# Design review: a nanobody against a tail assembly chaperone

The target is a tail assembly chaperone, or possibly one domain of it. Its binding site is largely helical, with a short loop between two of the helices. All structures and binding effects here are model predictions, and experiments could show something different.

Target sequence: MTFEVPASQASIKQNQFEFKIPGERKGRSLPKMEFLPLGIRNRMAQAAKPLQAAEEAGRKPSDDELEAMGQVQLDLLERYSPGVTDALDETQLSALLVAWQEASGISVGE

Starting nanobody (VHH): QVQLVESGGGLVQAGGSLRLSCAASGSISSLYVTGWYRQAPGKQRELVAAIFYSGKIHYADSVKGRFTLSRDNAKNTVYLQMNSLKPEDTAVYYCNVSFMSNYWGQGTQVTVSS

The two are predicted to dock like this:
Amino acid sequence: MTFEVPASQASIKQNQFEFKIPGERKGRSLPKMEFLPLGIRNRMAQAAKPLQAAEEAGRKPSDDELEAMGQVQLDLLERYSPGVTDALDETQLSALLVAWQEASGISVGE
Amino acid sequence: QVQLVESGGGLVQAGGSLRLSCAASGSISSLYVTGWYRQAPGKQRELVAAIFYSGKIHYADSVKGRFTLSRDNAKNTVYLQMNSLKPEDTAVYYCNVSFMSNYWGQGTQVTVSS
Repeated sequence: MTFEVPASQASIKQNQFEFKIPGERKGRSLPKMEFLPLGIRNRMAQAAKPLQAAEEAGRKPSDDELEAMGQVQLDLLERYSPGVTDALDETQLSALLVAWQEASGISVGE
Repeated sequence: QVQLVESGGGLVQAGGSLRLSCAASGSISSLYVTGWYRQAPGKQRELVAAIFYSGKIHYADSVKGRFTLSRDNAKNTVYLQMNSLKPEDTAVYYCNVSFMSNYWGQGTQVTVSS
């Protein structure tokens, strides 16, 4: 006997964020951030803690702290949209992350 | 690559006001840290005010109640309204946007005379 986990709300089209990469004919989609798996949300939260601590201390975040958060976000984009981090430059990836956050209605790492 | 252009610095008498602007070539609204730092001669660069990606704003204790950080996402611009300026606020003010890399503006001089 095998327990079947119920389908995620993430699979519903209304819970998807849709976007297009320049030069591609078909669009791509990602789950809105509130529907990300708990393990991913926890990784985002852990990477955000040093950035929050830097703010509270009035210090600039270190390059390592910024890279750790950025790597989690890039891993996330690749998980749901393979090849995207090879197709876009840093400014385009930043714009994509901002649009995804705005479409989701919550902050990543909360 | 993000390019940052600062403006609004200058010479002002103590008690006066200035408004600094930082225009970005890319989106700055939801990155890790977006804000202003300053560096006086012989001192380390210090945080003045910043917005984290969660939207929370942090101010250095020395400027709380006098300075206000804001942004206009439609213009990709971050502002620092500086009121009740003191000679101790004299510094070069730098706009900073942090993602995986740190991006800095060229700096704008603020000089507060007695």

Numbering is sequential along each chain, not an antibody scheme. The site covers target residues L51–L74, including the G58–S62 loop, and E90–V98. Changes always refer to the binder, and each variant is made from the parent sequence, the best design so far.

## L31G+Y32F+F52R+M100N

When introduced into this binder, L31G+Y32F+F52R+M100N impairs predicted binding. In the parent, CDR1's Y32 hydrogen bonds to target Q73 and G70, CDR2's F52 rests on target E55, and CDR3's M100 covers target G70 and L74. The changes remove a hydroxyl and considerable hydrophobic surface, but with no reliable pose the cause is unresolved.

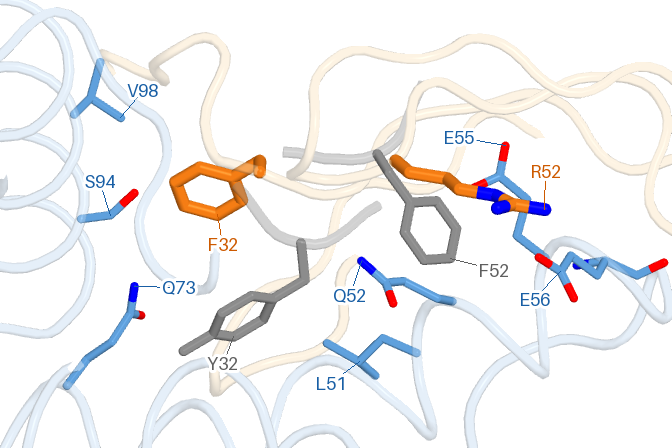
Y32F and F52R overlaid on the parent's pose near target L51, E55 and Q73, with old side chains gray, new ones orange and target residues blue. Only one of the repeated predictions is pictured each time, with dashes for its possible hydrogen bonds; only those that persist from model to model count as bonds in the text.

## H58Y+F99R+M100W+S101R

Modelling places H58Y+F99R+M100W+S101R far above the parent sequence. W100 keeps methionine's contacts, reaches target E90, L93 and L97, and hydrogen bonds to target S94 and the E90 backbone. A large indole, with its single donor, plausibly suits this leucine-rich patch with polar edges.

R99 trades phenylalanine's packing for a hydrogen bond to target Q73, R101 forms a salt bridge with target E90, and CDR2's Y58 retains a bond to the target E55 backbone. No change can be credited alone, and all four carry forward.

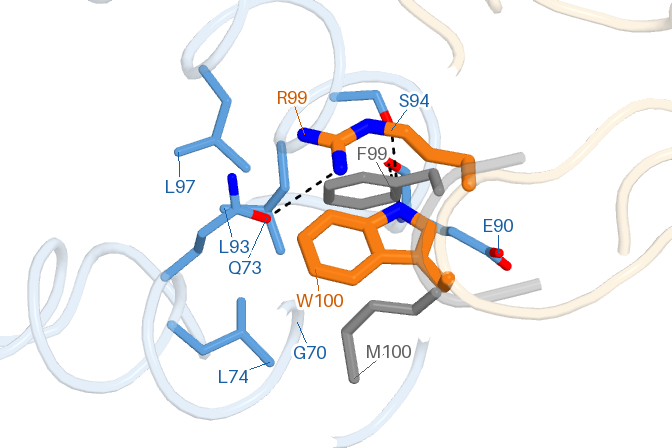
M100W and F99R with target Q73, L74, E90, L93, S94 and L97.

## S30P+Y53F+R101G+N102D

The model suggests that S30P+Y53F+R101G+N102D leaves affinity much lower than before, and it finds no dependable pose. S30 and Y53 only graze the target in the parent, so CDR3 is the likelier cause. Glycine cannot bridge to target E90, and aspartate puts a negative charge where N102 hydrogen bonds to the acidic target D63.

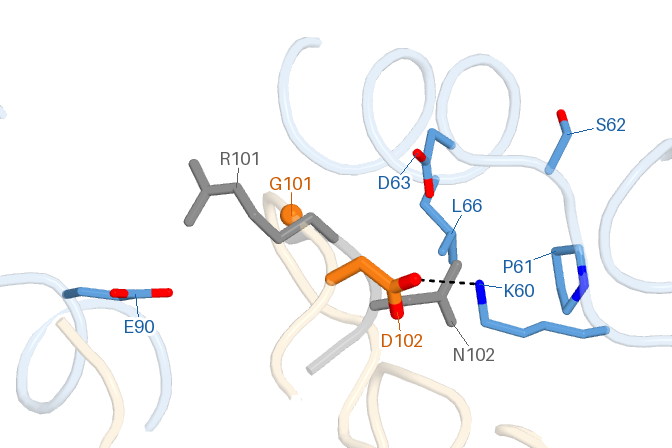
N102D and R101G with target K60, P61, D63 and E90.

## S29E+V33A

As a variant of the parent, S29E+V33A is a stronger predicted binder. CDR1's A33 still contacts target P61, and binder S98 now joins it, perhaps because the smaller side chain lets the target loop settle closer. E29 lands near target E102, a like-charge pairing that is unlikely to help. Both changes are kept.

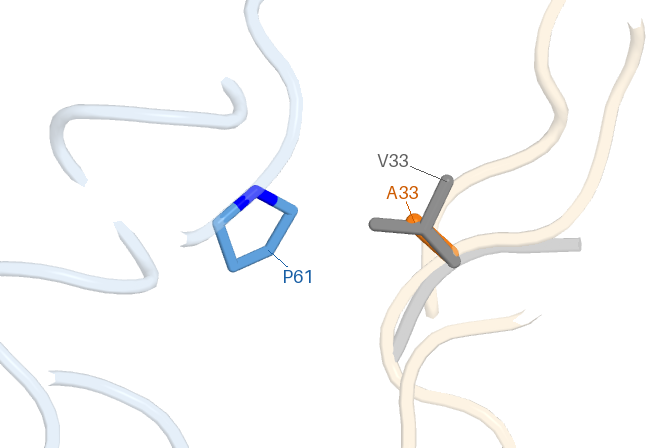
V33A beside target P61.

## A33G+Y53L+R99K+N102Q

Against the parent, A33G+Y53L+R99K+N102Q is predicted to give a far poorer binder, without a convincing pose. Glycine removes the methyl that meets target P61, and lysine may not reproduce R99's bond to target Q73. Glutamine keeps N102's amide but may overshoot target P61 and D63.

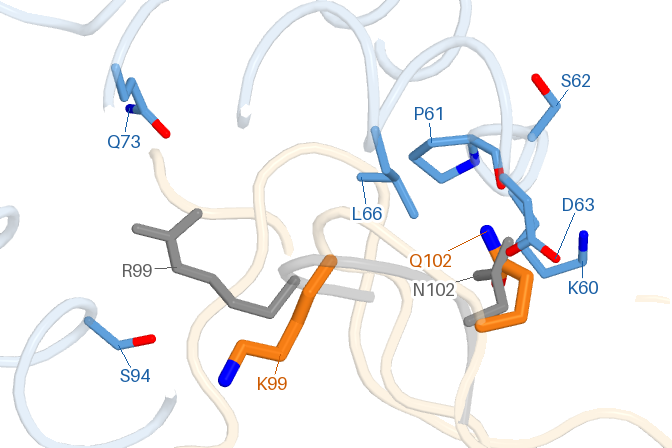
N102Q and R99K overlaid on the parent's pose near target P61, D63 and Q73.

## Y32Q+N102S

Introducing Y32Q+N102S severely impairs predicted binding and leaves the pose uncertain. Glutamine offers hydrogen bonding but lacks the ring that Y32 lays against target L51 and L66. Serine may be too short to replace N102 at target K60, P61 and D63.

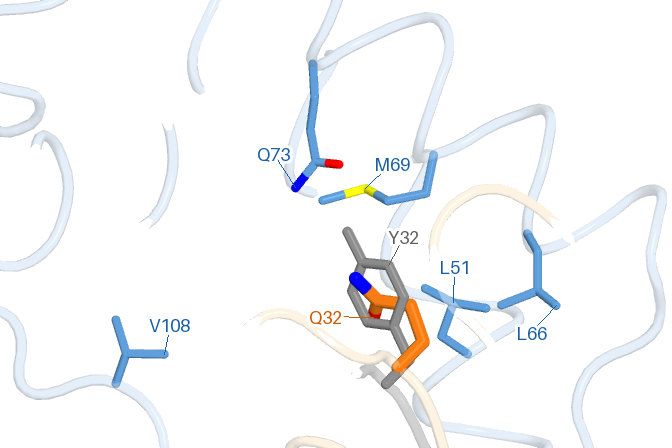
Y32Q with target L51, L66 and Q73.

## F52K+Y53M+N102Y+Y103R

The prediction for F52K+Y53M+N102Y+Y103R falls far below the parent, with no trustworthy pose. In the parent, F52 spans target E55, G58 and R59, and Y103 hydrogen bonds to target E90. Adding positive charges near these glutamates evidently does not rescue a variant that loses both rings and puts a bulky one at binder position 102.

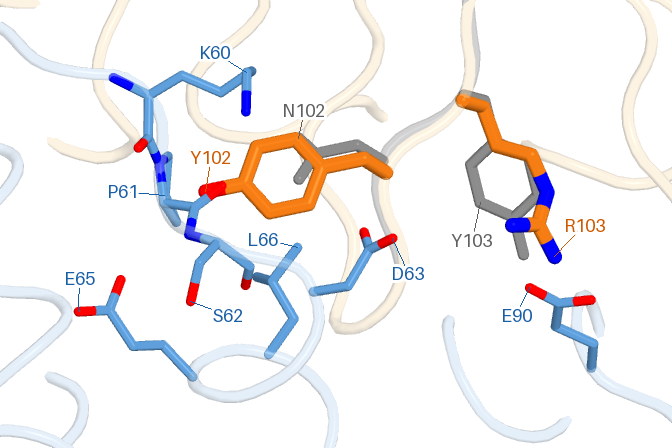
N102Y and Y103R overlaid on the parent's pose near target K60, D63 and E90.

## Y32F+F52Y+Y58V+R101G

The model suggests that Y32F+F52Y+Y58V+R101G lowers affinity sharply. F32 keeps its hydrophobic contacts but loses the bond to target Q73, while V58 gives up tyrosine's bonds to the target E55 and E56 backbone. Y52 gains a bond to the target R59 backbone, apparently too little to compensate. R101 makes only glancing contacts in this parent's model, so its part is unclear.

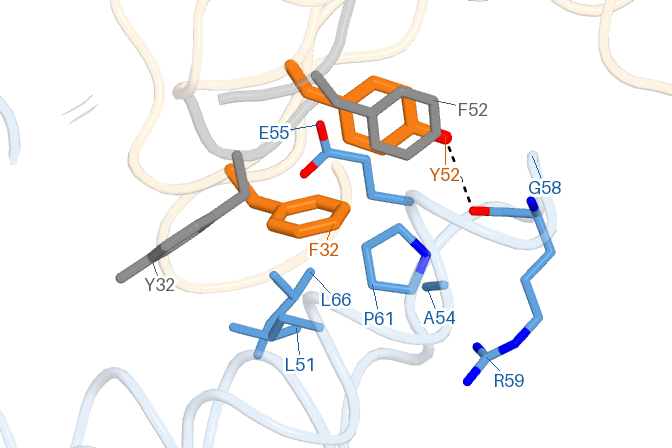
Y32F and F52Y with target L51, E55, R59, P61 and L66.

## E29S+L31Y+Y53L+S54N

As a variant of the parent, E29S+L31Y+Y53L+S54N is expected to bind more strongly. Restoring S29 removes the like-charge pairing with target E102. In CDR2, the backbones of L53 and N54 both hydrogen bond to target E55, replacing S54's single bond, and N54 also rests against that glutamate. Y31 has no consistent contact. Charge relief and a better-seated CDR2 may both contribute, and all four changes carry forward.

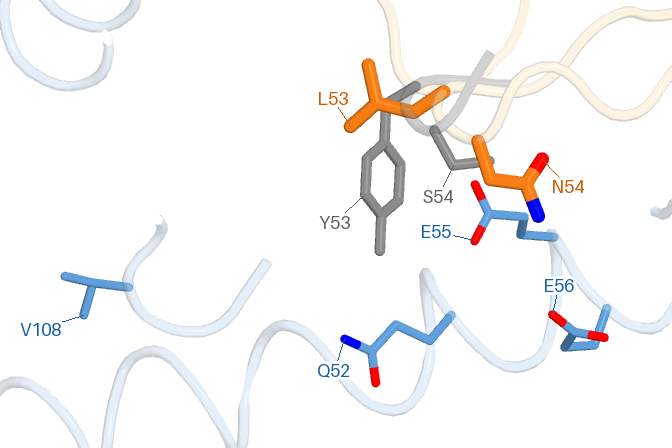
Y53L and S54N with target Q52, E55 and E56.

## Y32V+Y103F

Against the parent, Y32V+Y103F is predicted to make a much poorer binder. V32 still meets target L51 and L66 but cannot bond to target Q73. F103 loses tyrosine's bond to target E90 and most of its contact there. Binder F52 also slips off target G58 and R59. The two hydroxyls may help hold the binder in register.

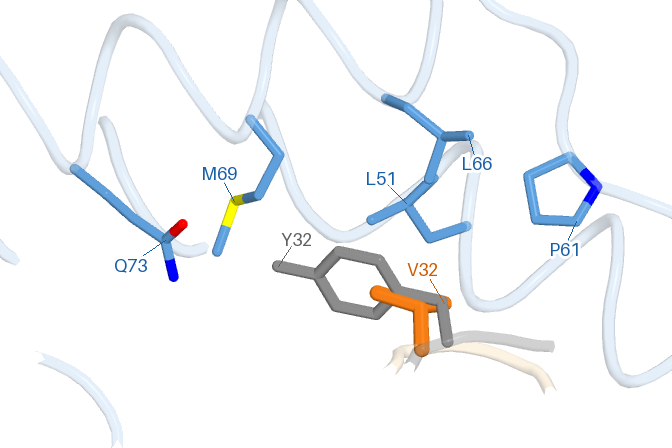
Y32V with target L51, L66 and Q73.

## R99Y+W100F+R101N+N102S

In this binder, R99Y+W100F+R101N+N102S greatly impairs predicted binding, and no reliable pose emerges. Phenylalanine is smaller than W100 and lacks its donor, while asparagine cannot supply R101's salt bridge to target E90. The residues that bond to target Q73 and D63 change too, so the loss cannot be localized.

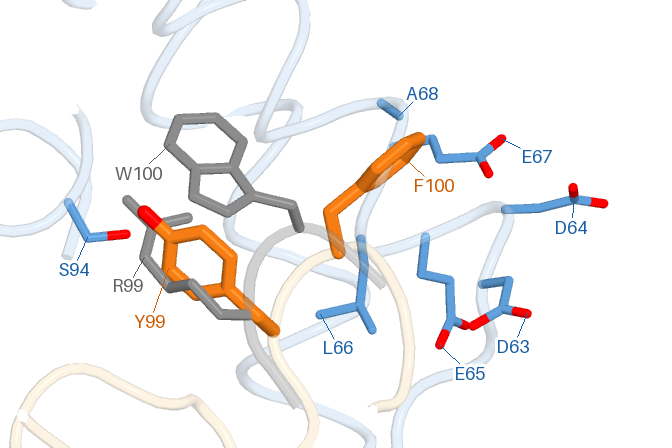
W100F and R99Y overlaid on the parent's pose near target D63, L66, E67 and S94.

## Y32F+K56L

Modelling puts Y32F+K56L far below the parent. F32 stays against target L51 and L66, but the bond to target Q73 disappears, the pose shifts, and binder F52 leaves target G58 and R59. K56 has no stable contact and L56 only brushes target E55. This points toward the Y32 hydroxyl, although removing a lysine from a binder facing an acidic surface could also matter.

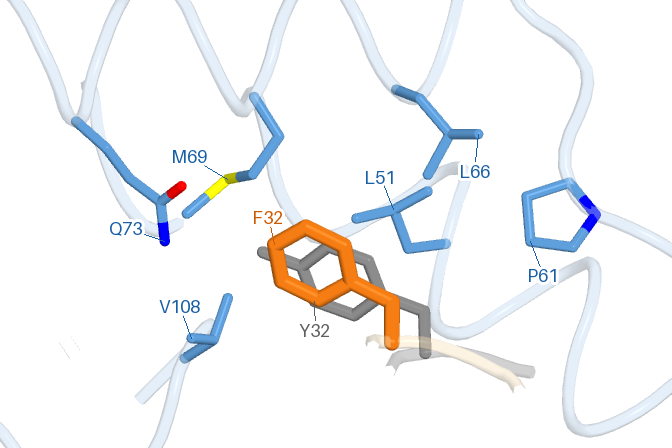
Y32F with target L51, L66 and Q73.

## N54T+S98T+R101K+N102K

The model suggests that N54T+S98T+R101K+N102K leaves affinity far lower, with the pose unresolved. Threonine's branch may crowd the spot where S98 meets target P61 and L66. K101 preserves the charge facing target E90, and K102 could in principle pair with target D63, but it would also lie near target K60.

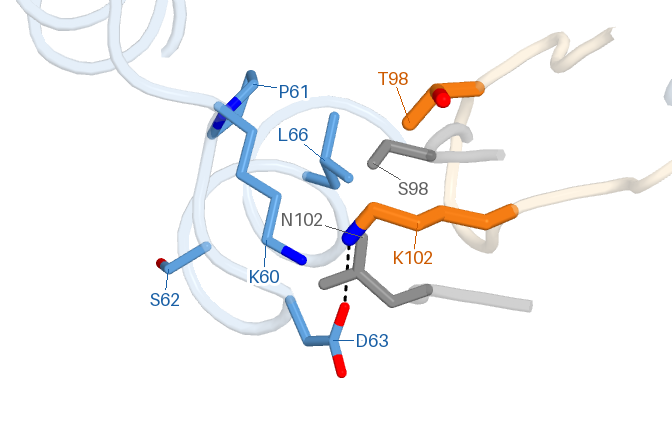
N102K and S98T with target K60, P61, D63 and L66.

## G26T+N54P+K56S+R99K

As a variant of the parent, G26T+N54P+K56S+R99K is a much weaker predicted binder and has no credible pose. Proline lacks a backbone NH, so it probably forfeits N54's bond to target E55, and lysine again replaces target Q73's arginine partner. G26 and K56 have little target contact, though replacing a glycine could alter CDR1's shape.

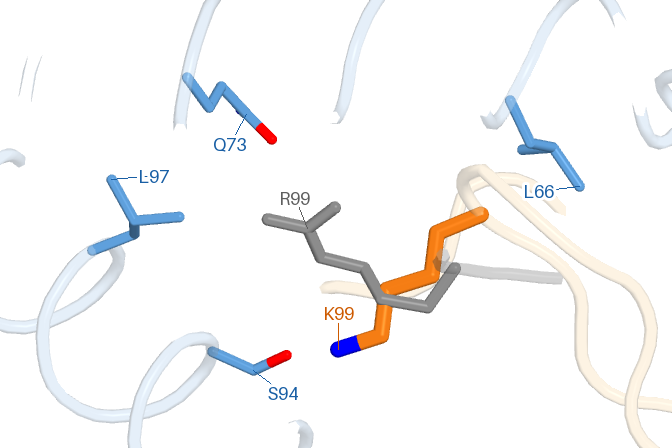
R99K overlaid on the parent's pose near target L66, Q73, S94 and L97.

## S30Q+Y58H+W100Q+N102I

Against the parent, S30Q+Y58H+W100Q+N102I is predicted to bind far more poorly, and its placement is uncertain. Glutamine cannot match W100's hydrophobic cover of target L74, L93 and L97, and isoleucine's side chain cannot hydrogen bond to target D63. H58 already sits at the interface in the starting design, making it a less likely cause.

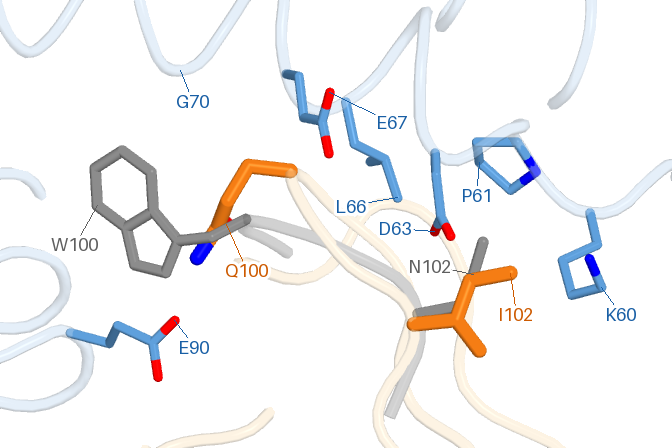
W100Q and N102I overlaid on the parent's pose near target K60, D63, G70 and E90.

## S30N+A33T+Y58F+R101S

Introducing S30N+A33T+Y58F+R101S markedly impairs predicted binding. F58 remains on target G58 but loses the bonds to the target E55 and E56 backbone, and S101 gives up the salt bridge to target E90. T33 keeps contact with target P61 and N30 gains one with target V98, so the lost polar interactions are the likelier explanation.

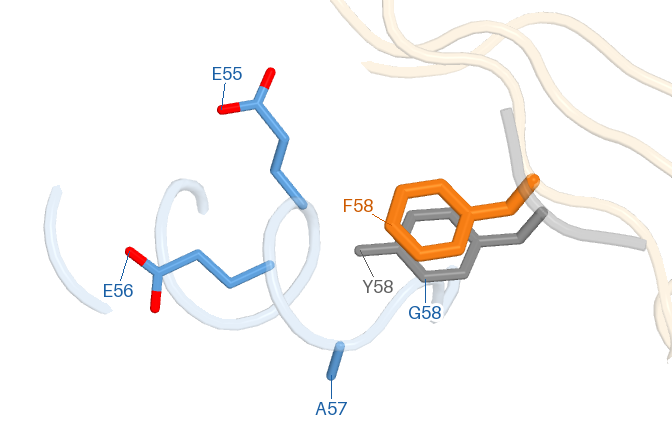
Y58F with target E55, E56, A57 and G58.

## N54K+S98L+W100V+R101M

The prediction places N54K+S98L+W100V+R101M far below the parent, without a dependable pose. Valine is probably too small for W100's patch, methionine has no charge for target E90, and leucine may crowd S98's place beside target P61 and L66.

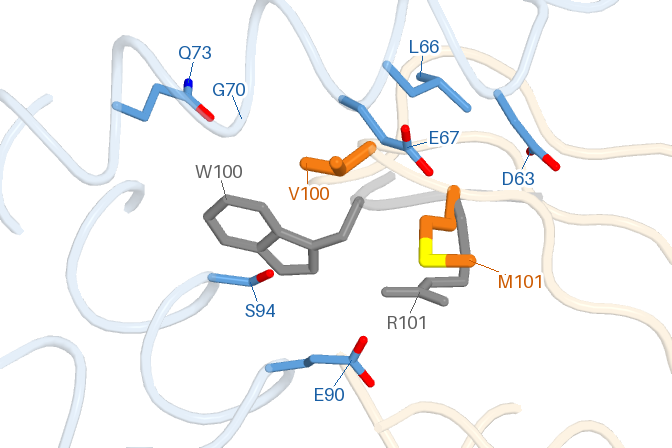
W100V and R101M overlaid on the parent's pose near target G70, Q73, E90 and S94.

## Final design and target preferences

The best design comes from the E29S+L31Y+Y53L+S54N variant and differs from the start by L31Y+V33A+Y53L+S54N+H58Y+F99R+M100W+S101R. It is predicted to bind far better than the starting nanobody, with a confidently modelled interface.

Final sequence: QVQLVESGGGLVQAGGSLRLSCAASGSISSYYATGWYRQAPGKQRELVAAIFLNGKIYYADSVKGRFTLSRDNAKNTVYLQMNSLKPEDTAVYYCNVSRWRNYWGQGTQVTVSS

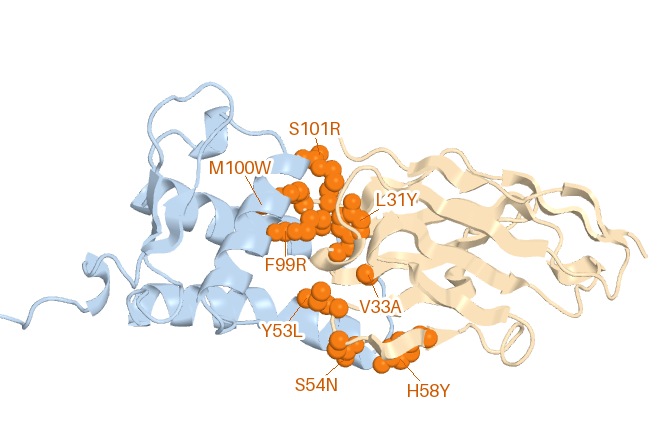
The final complex, with the target pale blue, the binder pale orange and side chains that differ from the start as orange spheres.

Because changes come in groups, the preferences at single positions are inferences. In CDR3, the predictions favor tryptophan at 100 against target L74, L93 and L97, flanked by arginines for target Q73 and E90. They favor asparagine at 102 for target P61 and D63, as every variant replacing it loses its pose.

They also favor tyrosines at binder positions 32, 58 and 103, bonding respectively to target Q73, the E55–E56 backbone and E90. The target loop appears to suit small A33 and S98 beside its P61, with F52 along its G58 and R59. Binder framework residues Y37 and W104 cover target K60, and the CDR2 backbone at 53 and 54 holds target E55.

The predictions argue against stripping those tyrosine hydroxyls, shrinking W100, adding bulk beside target P61, or placing acidic side chains near the target's own carboxylates.